Biochemist: The target is a GCN5 family acetyltransferase from Pseudomonadota.

Its sequence: MPLTVPQALEASHVLDGFDCGKPSLDDWLARHARQAQASGSAKTYVVCDGPRIVGYYSLTVGQIDTLEAPDRIRKGMGAYPIPVVILARMAVARQDQGRGIGVGLLQDAIRRTLVIAEQAGVRALLTHPIDEDASRFYLRFGFAASPAREQQLLLLLKDARRLLVAPPSAGGRTL

The starting minibinder: SHIMIYGFDINGDPELLKKVIKELKKLTLARYEKVKKAGTANSKLVMEFLSLFYKNYDAIEKELQ

Here is the predicted structure of the unmutated complex.
């Protein structure tokens, strides 16, 4: 059976047993994602193989201070807060890693952010990578480090459409 | 609380920031109603995130009180 497209978390999804190798990401999906979905504090999207979740990401919203943004994001901005969508979490089940699911999750997050941005004035997709491997993954997709915040990466949405059409240099069959 | 992590400078010009946040709330609500009226395939997604932005701006406004 083919994997599903990324779809919004629903009550019918089975959250128990997800194991991506990072306990904090496993625990959040199992214990917090459904409550966050109901309250609207974060929106989780899942990819399934039949009944089993093989990967997920979550989005929320925020803003960044113009003075703290990378130069490419600040250009043309006043002193106003810069609206962003935040990629709060992304994980792929350990047994399904190396199949390109992480690239697919990120591309879907970017596509969904672009749809939101058309009506909401969003300028960037923001993430805080959990470790160095995650950071290198995002940097290959055109995310840029904040000059003032080394653990914050930003993708300027005017650049992002190319990422949906042309795979990055780390593309192909790997995460 | 660490409000500055999400993109406003409470120590810069707080009266300008209050004015900007009020305008952002008004704009966000207007965008929400326009999207609701349009009723396209993407409207549900966009309305959900406009609601999140509104709640976020409302929380910032309350912190500036």
């Amino acid at each position: 059976m083919p994997l599903t497209v990324p779809q919004a978390l629903e009550a019918s999804h089975v959250l128990d047993g997800f194991d991506c190798g990072k306990p904090s990401l496993d625990d959040w999906l199992a214990r917090h994602a459904r409550q966050a979905q109901a309250s609207g504090s974060a929106k989780t999207y899942v990819v399934c193989d039949g009944p089993r979740i093989v990967g997920y990401y979550s989005l929320t919203v925020g803003q960044i201070d113009t003075l703290e943004a990378p130069d490419r994001i600040r250009k043309g901005m006043g002193a106003y807060p810069i609206p962003v969508v935040i990629l709060a979490r992304m994980a792929v089940a350990r047994q399904d890693q190396g199949r390109g699911i992480g690239v697919g999750l990120l591309q879907d997050a970017i596509r969904r952010t672009l749809v939101i941005a058309e009506q909401a004035g969003v300028r960037a997709l923001l993430t805080h990578p959990i470790d160095e491997d995650a950071s290198r993954f995002y940097l290959r997709f055109g995310f840029a480090a904040s000059p003032a915040r080394e653990q914050q990466l930003l993708l300027l949405l005017k650049d992002a459409r190319r990422l949906l059409v042309a795979p990055p240099s780390a593309g192909g069959r790997t995460l | 609380s660490h409000i500055m992590i999400y993109g406003f400078d409470i120590n810069g010009d707080p009266e300008l920031l209050k004015k900007v946040i009020k305008e952002l709330k008004k704009l966000t609500l207007a965008r929400y109603e326009k999207v609701k009226k349009a009723g396209t395939a993407n409207s549900k997604l966009v309305m959900e995130f406009l609601s999140l932005f509104y709640k976020n701006y409302d929380a910032i406004e309350k912190e500036l009180q």

Structural biologist: All the structures and binding outcomes here are computed predictions, not measurements.

Biochemist: What happens when the binder takes V35Q and F49L?

Structural biologist: Predicted affinity decreases sharply. Originally, V35 in helix 2 rests against target Q119, while F49 in helix 3 nestles among target K43, L59, V61 and I116. The mutant cannot be placed reliably. Leucine may underfill that largely hydrophobic patch, but either mutation could be responsible.

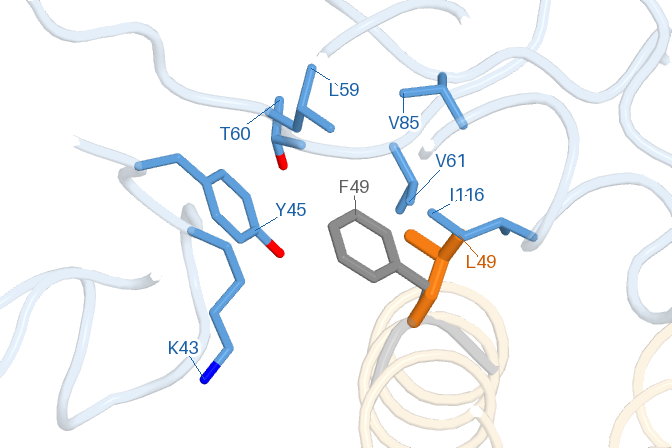
F49L overlaid on the earlier pose near target K43, L59, V61 and I116, with the old side chain gray, the new orange and target residues blue. Only one of the repeated predictions is pictured each time, with dashes for its possible hydrogen bonds; the description keeps to bonds found in a majority of the models.

Biochemist: And F49Y alone?

Structural biologist: It is a poorer predicted binder. Tyrosine still meets target K43, L59 and I116 and adds a hydrogen bond to Y45, but loses V61. Accommodating a polar hydroxyl there probably costs more than the bond repays.

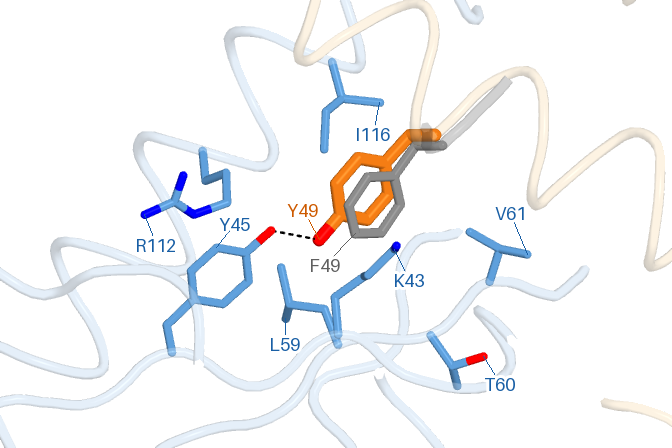
F49Y among target K43, Y45, L59, V61 and I116.

Biochemist: What about N56S?

Structural biologist: Predicted affinity is about the same. Serine preserves this helix 3 position's hydrogen bond to target Q63, so a shorter polar group seems sufficient. Binder M4 and Y57 pick up contacts with target I86 and Q63, respectively, but the mutation is not kept.

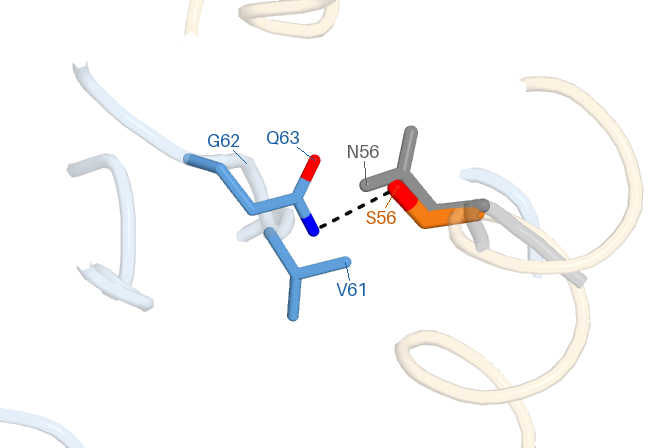
N56S beside target V61, G62 and Q63.

Biochemist: How do N42L and F53I fare together?

Structural biologist: They bring a large predicted loss. In helix 3, N42 originally touches target V115, and F53 fits among target V61, P83, V84, A120 and V122. Isoleucine may be a poor substitute for that flat ring, though with two mutations and no dependable model of the complex, the cause stays open.

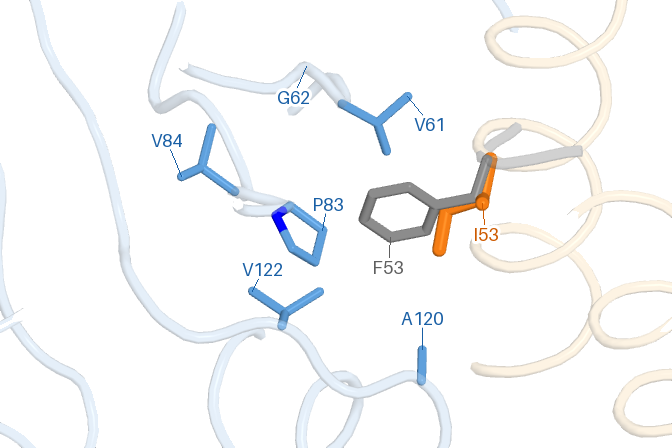
F53I with target V61, P83, V84, A120 and V122.

Biochemist: And G7Y with N56T?

Structural biologist: That mutant is expected to be a weaker binder. Threonine retains the hydrogen bond to target Q63, and binder Y57 gains contact there too. Loop residue G7 only grazes that glutamine, and tyrosine finds no lasting partner. The loop may need glycine's flexibility, or the helix may dislike branched threonine; the contacts don't settle it.

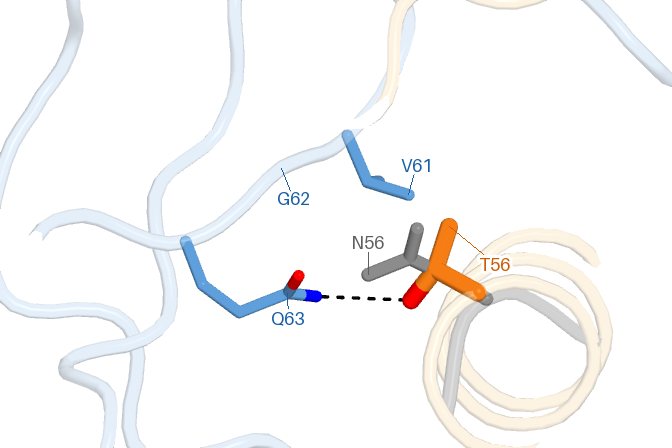
N56T next to target V61, G62 and Q63.

Biochemist: What do L17I and V35Y do?

Structural biologist: The pair is predicted to be very harmful. Both sit in helix 2, where L17 has no consistent target contact and V35 meets target Q119. No trustworthy bound arrangement emerges. Tyrosine could crowd the interface, or isoleucine could disturb the binder's own packing.

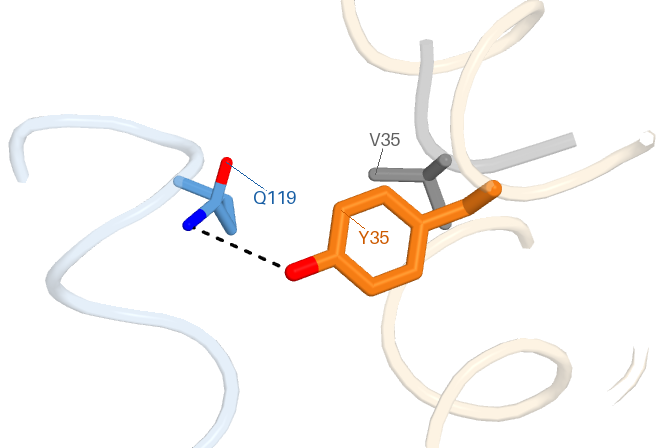
V35Y beside target Q119.

Biochemist: How about F53R with Y57L?

Structural biologist: Predicted affinity decreases greatly, so the starting design remains the current lead. Its F53 occupies the hydrophobic patch around target V61 and V122, while Y57, a helical turn along, skims target Q63 and P83. The mutant's placement is uncertain. Burying arginine's charge is a plausible penalty, though not separable from Y57L.

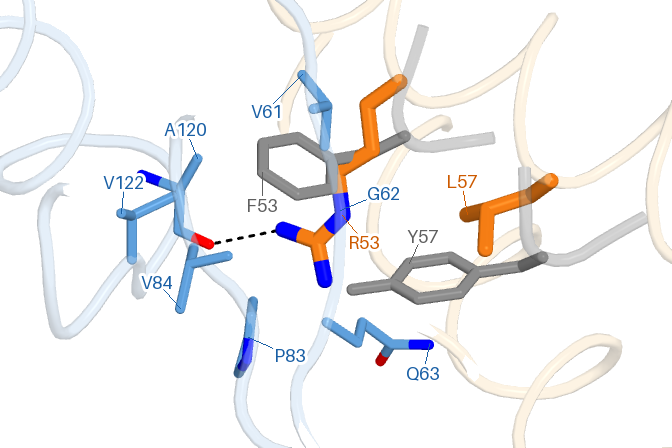
F53R and Y57L near target V61, Q63, P83 and V122.

Biochemist: What comes of S1Q and L52M?

Structural biologist: This is a better predicted binder, and it becomes the current lead. Neither residue at the binder's N-terminus holds onto the target. In helix 3, L52 lies against target G40, S41 and V61; methionine keeps G40 and V61 and exchanges S41 for A42 and K43 as the binder shifts. Its flexible, unbranched chain may follow that surface better, although neither mutation is tested alone.

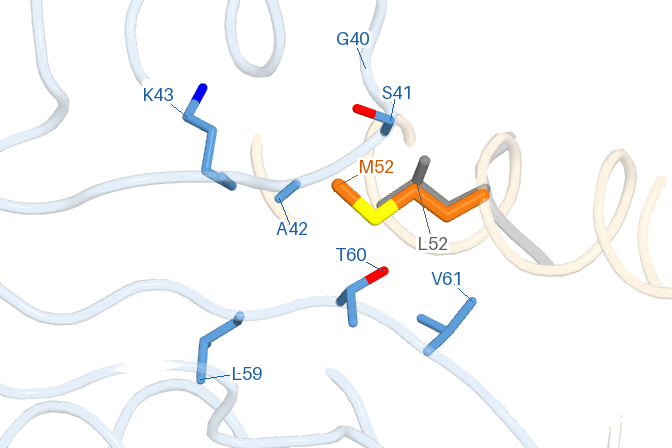
L52M with target G40, S41, A42, K43 and V61.

Biochemist: From there, what about M4L and M52Y?

Structural biologist: The predicted loss is large. M4 in helix 1 only brushes target Q63, whereas M52 contacts target G40, A42, K43 and V61. The mutant has no convincing docked position. A rigid ring may be too bulky so near the target backbone, but M4L could contribute.

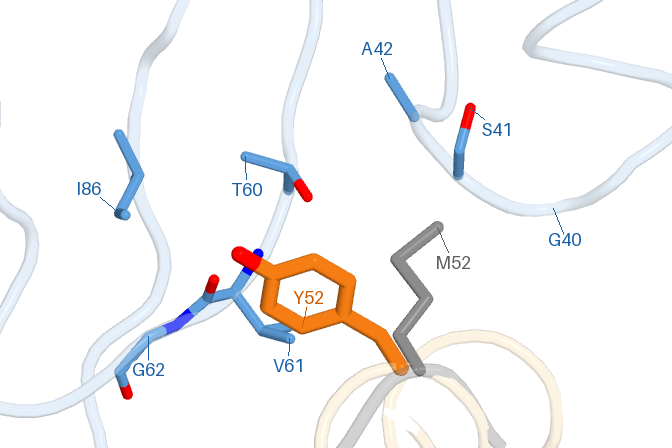
M52Y overlaid on the earlier pose near target G40, S41, A42 and V61.

Biochemist: And Y6A with M52I?

Structural biologist: It is expected to be a much weaker binder. Y6 in helix 1 leans on target I64, while alanine scarcely reaches target Q63 and I64. Isoleucine keeps methionine's partners except target A42. The binder moves, and its M4 meets target H128, but E48 loses its salt bridge to target K43 and F53 loses target V84. Poorer packing at either mutated site could underlie this.

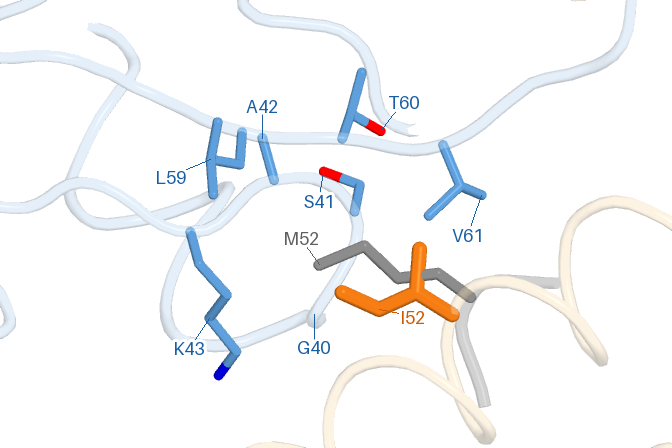
M52I among target G40, A42, K43 and V61.

Biochemist: What happens with F8M and F49D?

Structural biologist: Predicted affinity decreases steeply. Loop residue F8 makes only glancing contact with target A79 in the current lead, while F49 covers target K43, L59, V61 and I116. No reliable complex is predicted. Despite the nearby lysine, aspartate probably suits that greasy surface badly, though its effect is not isolated.

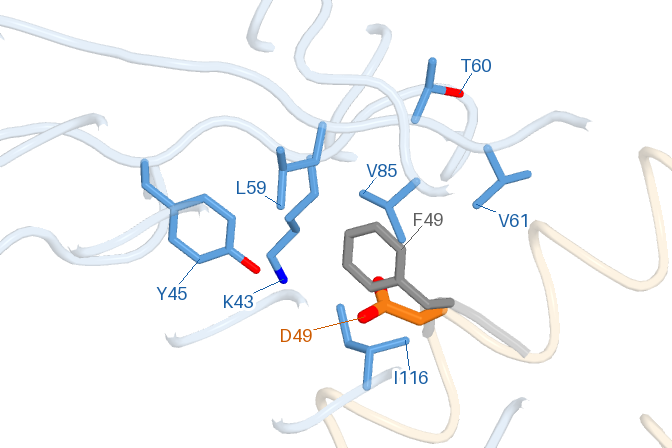
F49D overlaid on the earlier pose near target K43, L59, V61 and I116.

Biochemist: And F49D paired with Y6W?

Structural biologist: Again, a far poorer predicted binder. Y6's contact with target I64 is now at stake alongside the F49 patch, and the new contacts cannot be read with confidence. Sharing F49D with the previous mutant points toward the aspartate, without clearing tryptophan.

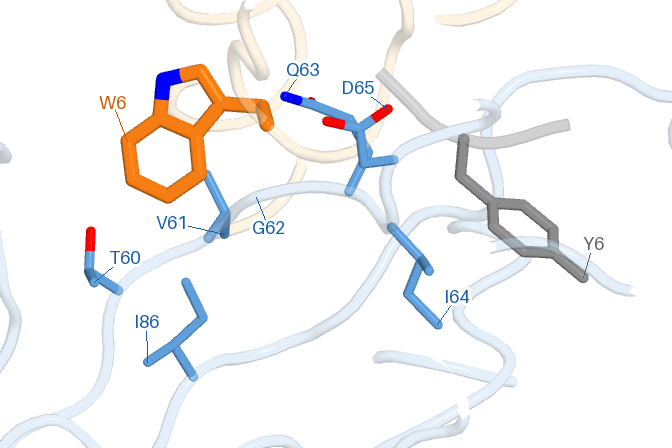
Y6W overlaid on the earlier pose near target Q63, I64, D65 and I86.

Biochemist: What does F53W do by itself?

Structural biologist: It is predicted to be harmful. Tryptophan keeps target V61, P83 and V122, trades V84 for V85, I116 and A120, and hydrogen-bonds to the target's G62 backbone. However, binder R31 loses its hydrogen bond to the target's Q119 backbone, and E48 stops packing against target K43. The bigger ring seems to fit at its neighbours' expense.

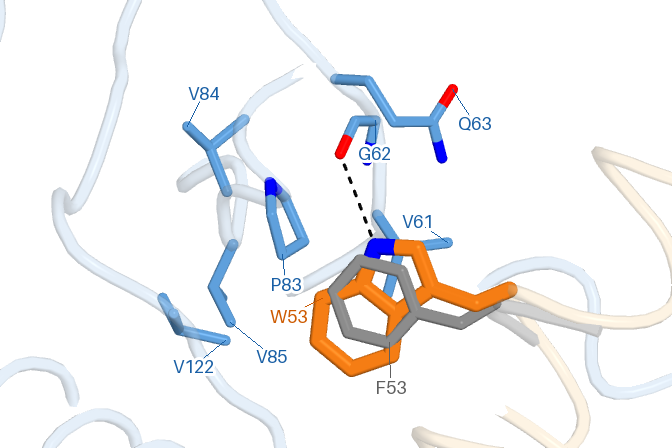
F53W among target V61, G62, P83, V84, V85 and V122.

Biochemist: And Y57W?

Structural biologist: That is predicted to be harmless, but no real help, so it is left behind. Where tyrosine just skims target Q63 and P83, tryptophan settles against both and target P81. Binder M52 gains target T60, while E48 loses packing with target K43, so the changes may cancel.

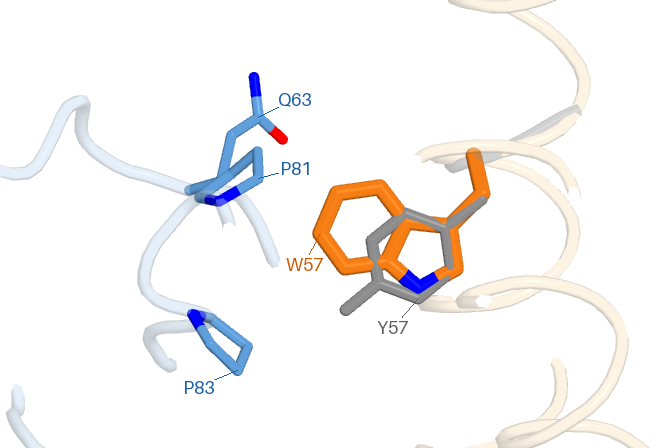
Y57W beside target Q63, P81 and P83.

Biochemist: How does Y6W do with M52H?

Structural biologist: There is a large predicted loss. The mutations replace the side chains lying against target I64 and the surface around target G40 and V61, and the binder finds no well-defined placement. Histidine is more rigid and polar than methionine and may fit poorly, but Y6W could matter too.

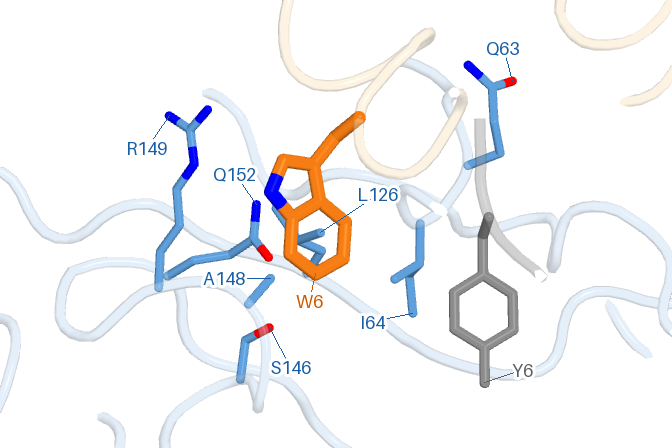
Y6W overlaid on the earlier pose near target Q63, I64, L126 and R149.

Biochemist: What about L24F?

Structural biologist: Predicted affinity is essentially unchanged, and the current lead stays. Leucine in helix 2 touches target P81, and phenylalanine adds target Y80. Binder M4 gains target I86, while E48 loses packing against target K43. The added aromatic contact apparently brings no net benefit.

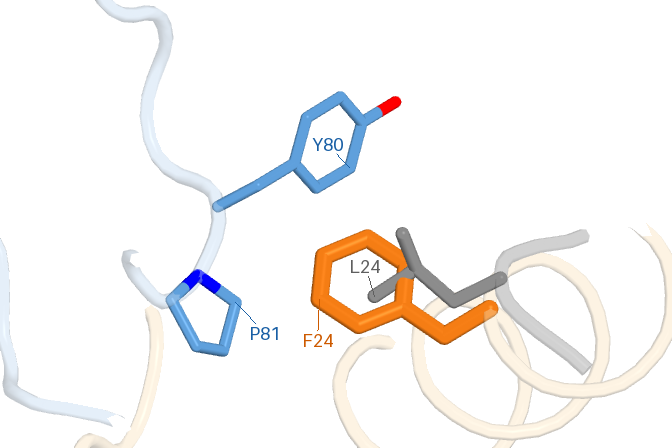
L24F next to target Y80 and P81.

Biochemist: And I5R?

Structural biologist: Predicted affinity increases, and the mutation is kept. I5 in helix 1 hardly reaches target Q63, and arginine has no stable target partner. The binder shifts, and its Y6 gains a backbone hydrogen bond with target Q63. Meanwhile R31 loses its bond to the target's Q119 backbone, and E48 and F53 lose packing against target K43 and V84, respectively. The effect may be indirect; the contacts don't clearly explain it.

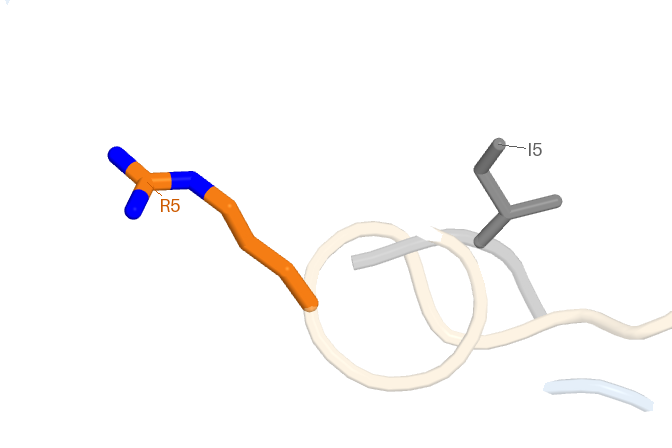
I5R, with the old binder overlaid on the new pose and no target residue close enough to draw.

Biochemist: Which design comes out best overall?

Structural biologist: The one carrying S1Q, I5R and L52M. It is a far better predicted binder than the start, with a confidently modelled interface.

Its sequence: QHIMRYGFDINGDPELLKKVIKELKKLTLARYEKVKKAGTANSKLVMEFLSMFYKNYDAIEKELQ

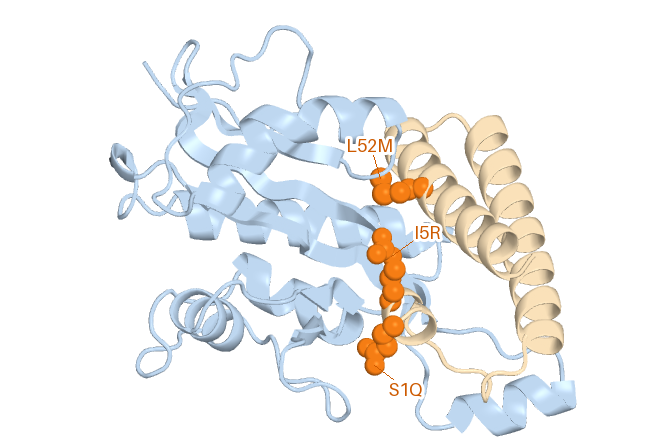
The final complex, with the target pale blue, the binder pale orange and side chains that differ from the start as orange spheres.

Biochemist: So what does this target want from a binder?

Structural biologist: The predictions favor a closely fitted hydrophobic face on helix 3. Phenylalanine suits position 49, against target K43, L59, V61 and I116, and position 53, against target V61, P83 and V122. Flexible methionine appears to suit 52, though it arrives with S1Q. Binder N42, L45, V46 and L50 extend this face along the target helix from R112 to A120, joined by R31 and V35. Binder F8, L16 and L24 cover target P81, M77 and Y80, respectively.

Polar contacts surround that core. Binder E48 forms a salt bridge with target K43, R31 and K55 bond to the target backbone at A120 and S39, and asparagine or serine at 56 bonds to target Q63. The binder backbone at 6, 7 and 9 engages target Q63 and D65, and arginine is favored over isoleucine at nearby position 5.

The predictions argue against enlarging either central phenylalanine. Less certainly, since the evidence comes from paired mutations, they disfavor smaller or charged residues at 49 and 53, rings or isoleucine at 52, and replacing Y6 or V35. Larger rings at 24 and 57 add contacts without a predicted gain, so overall fit seems to matter more than touching more of the target.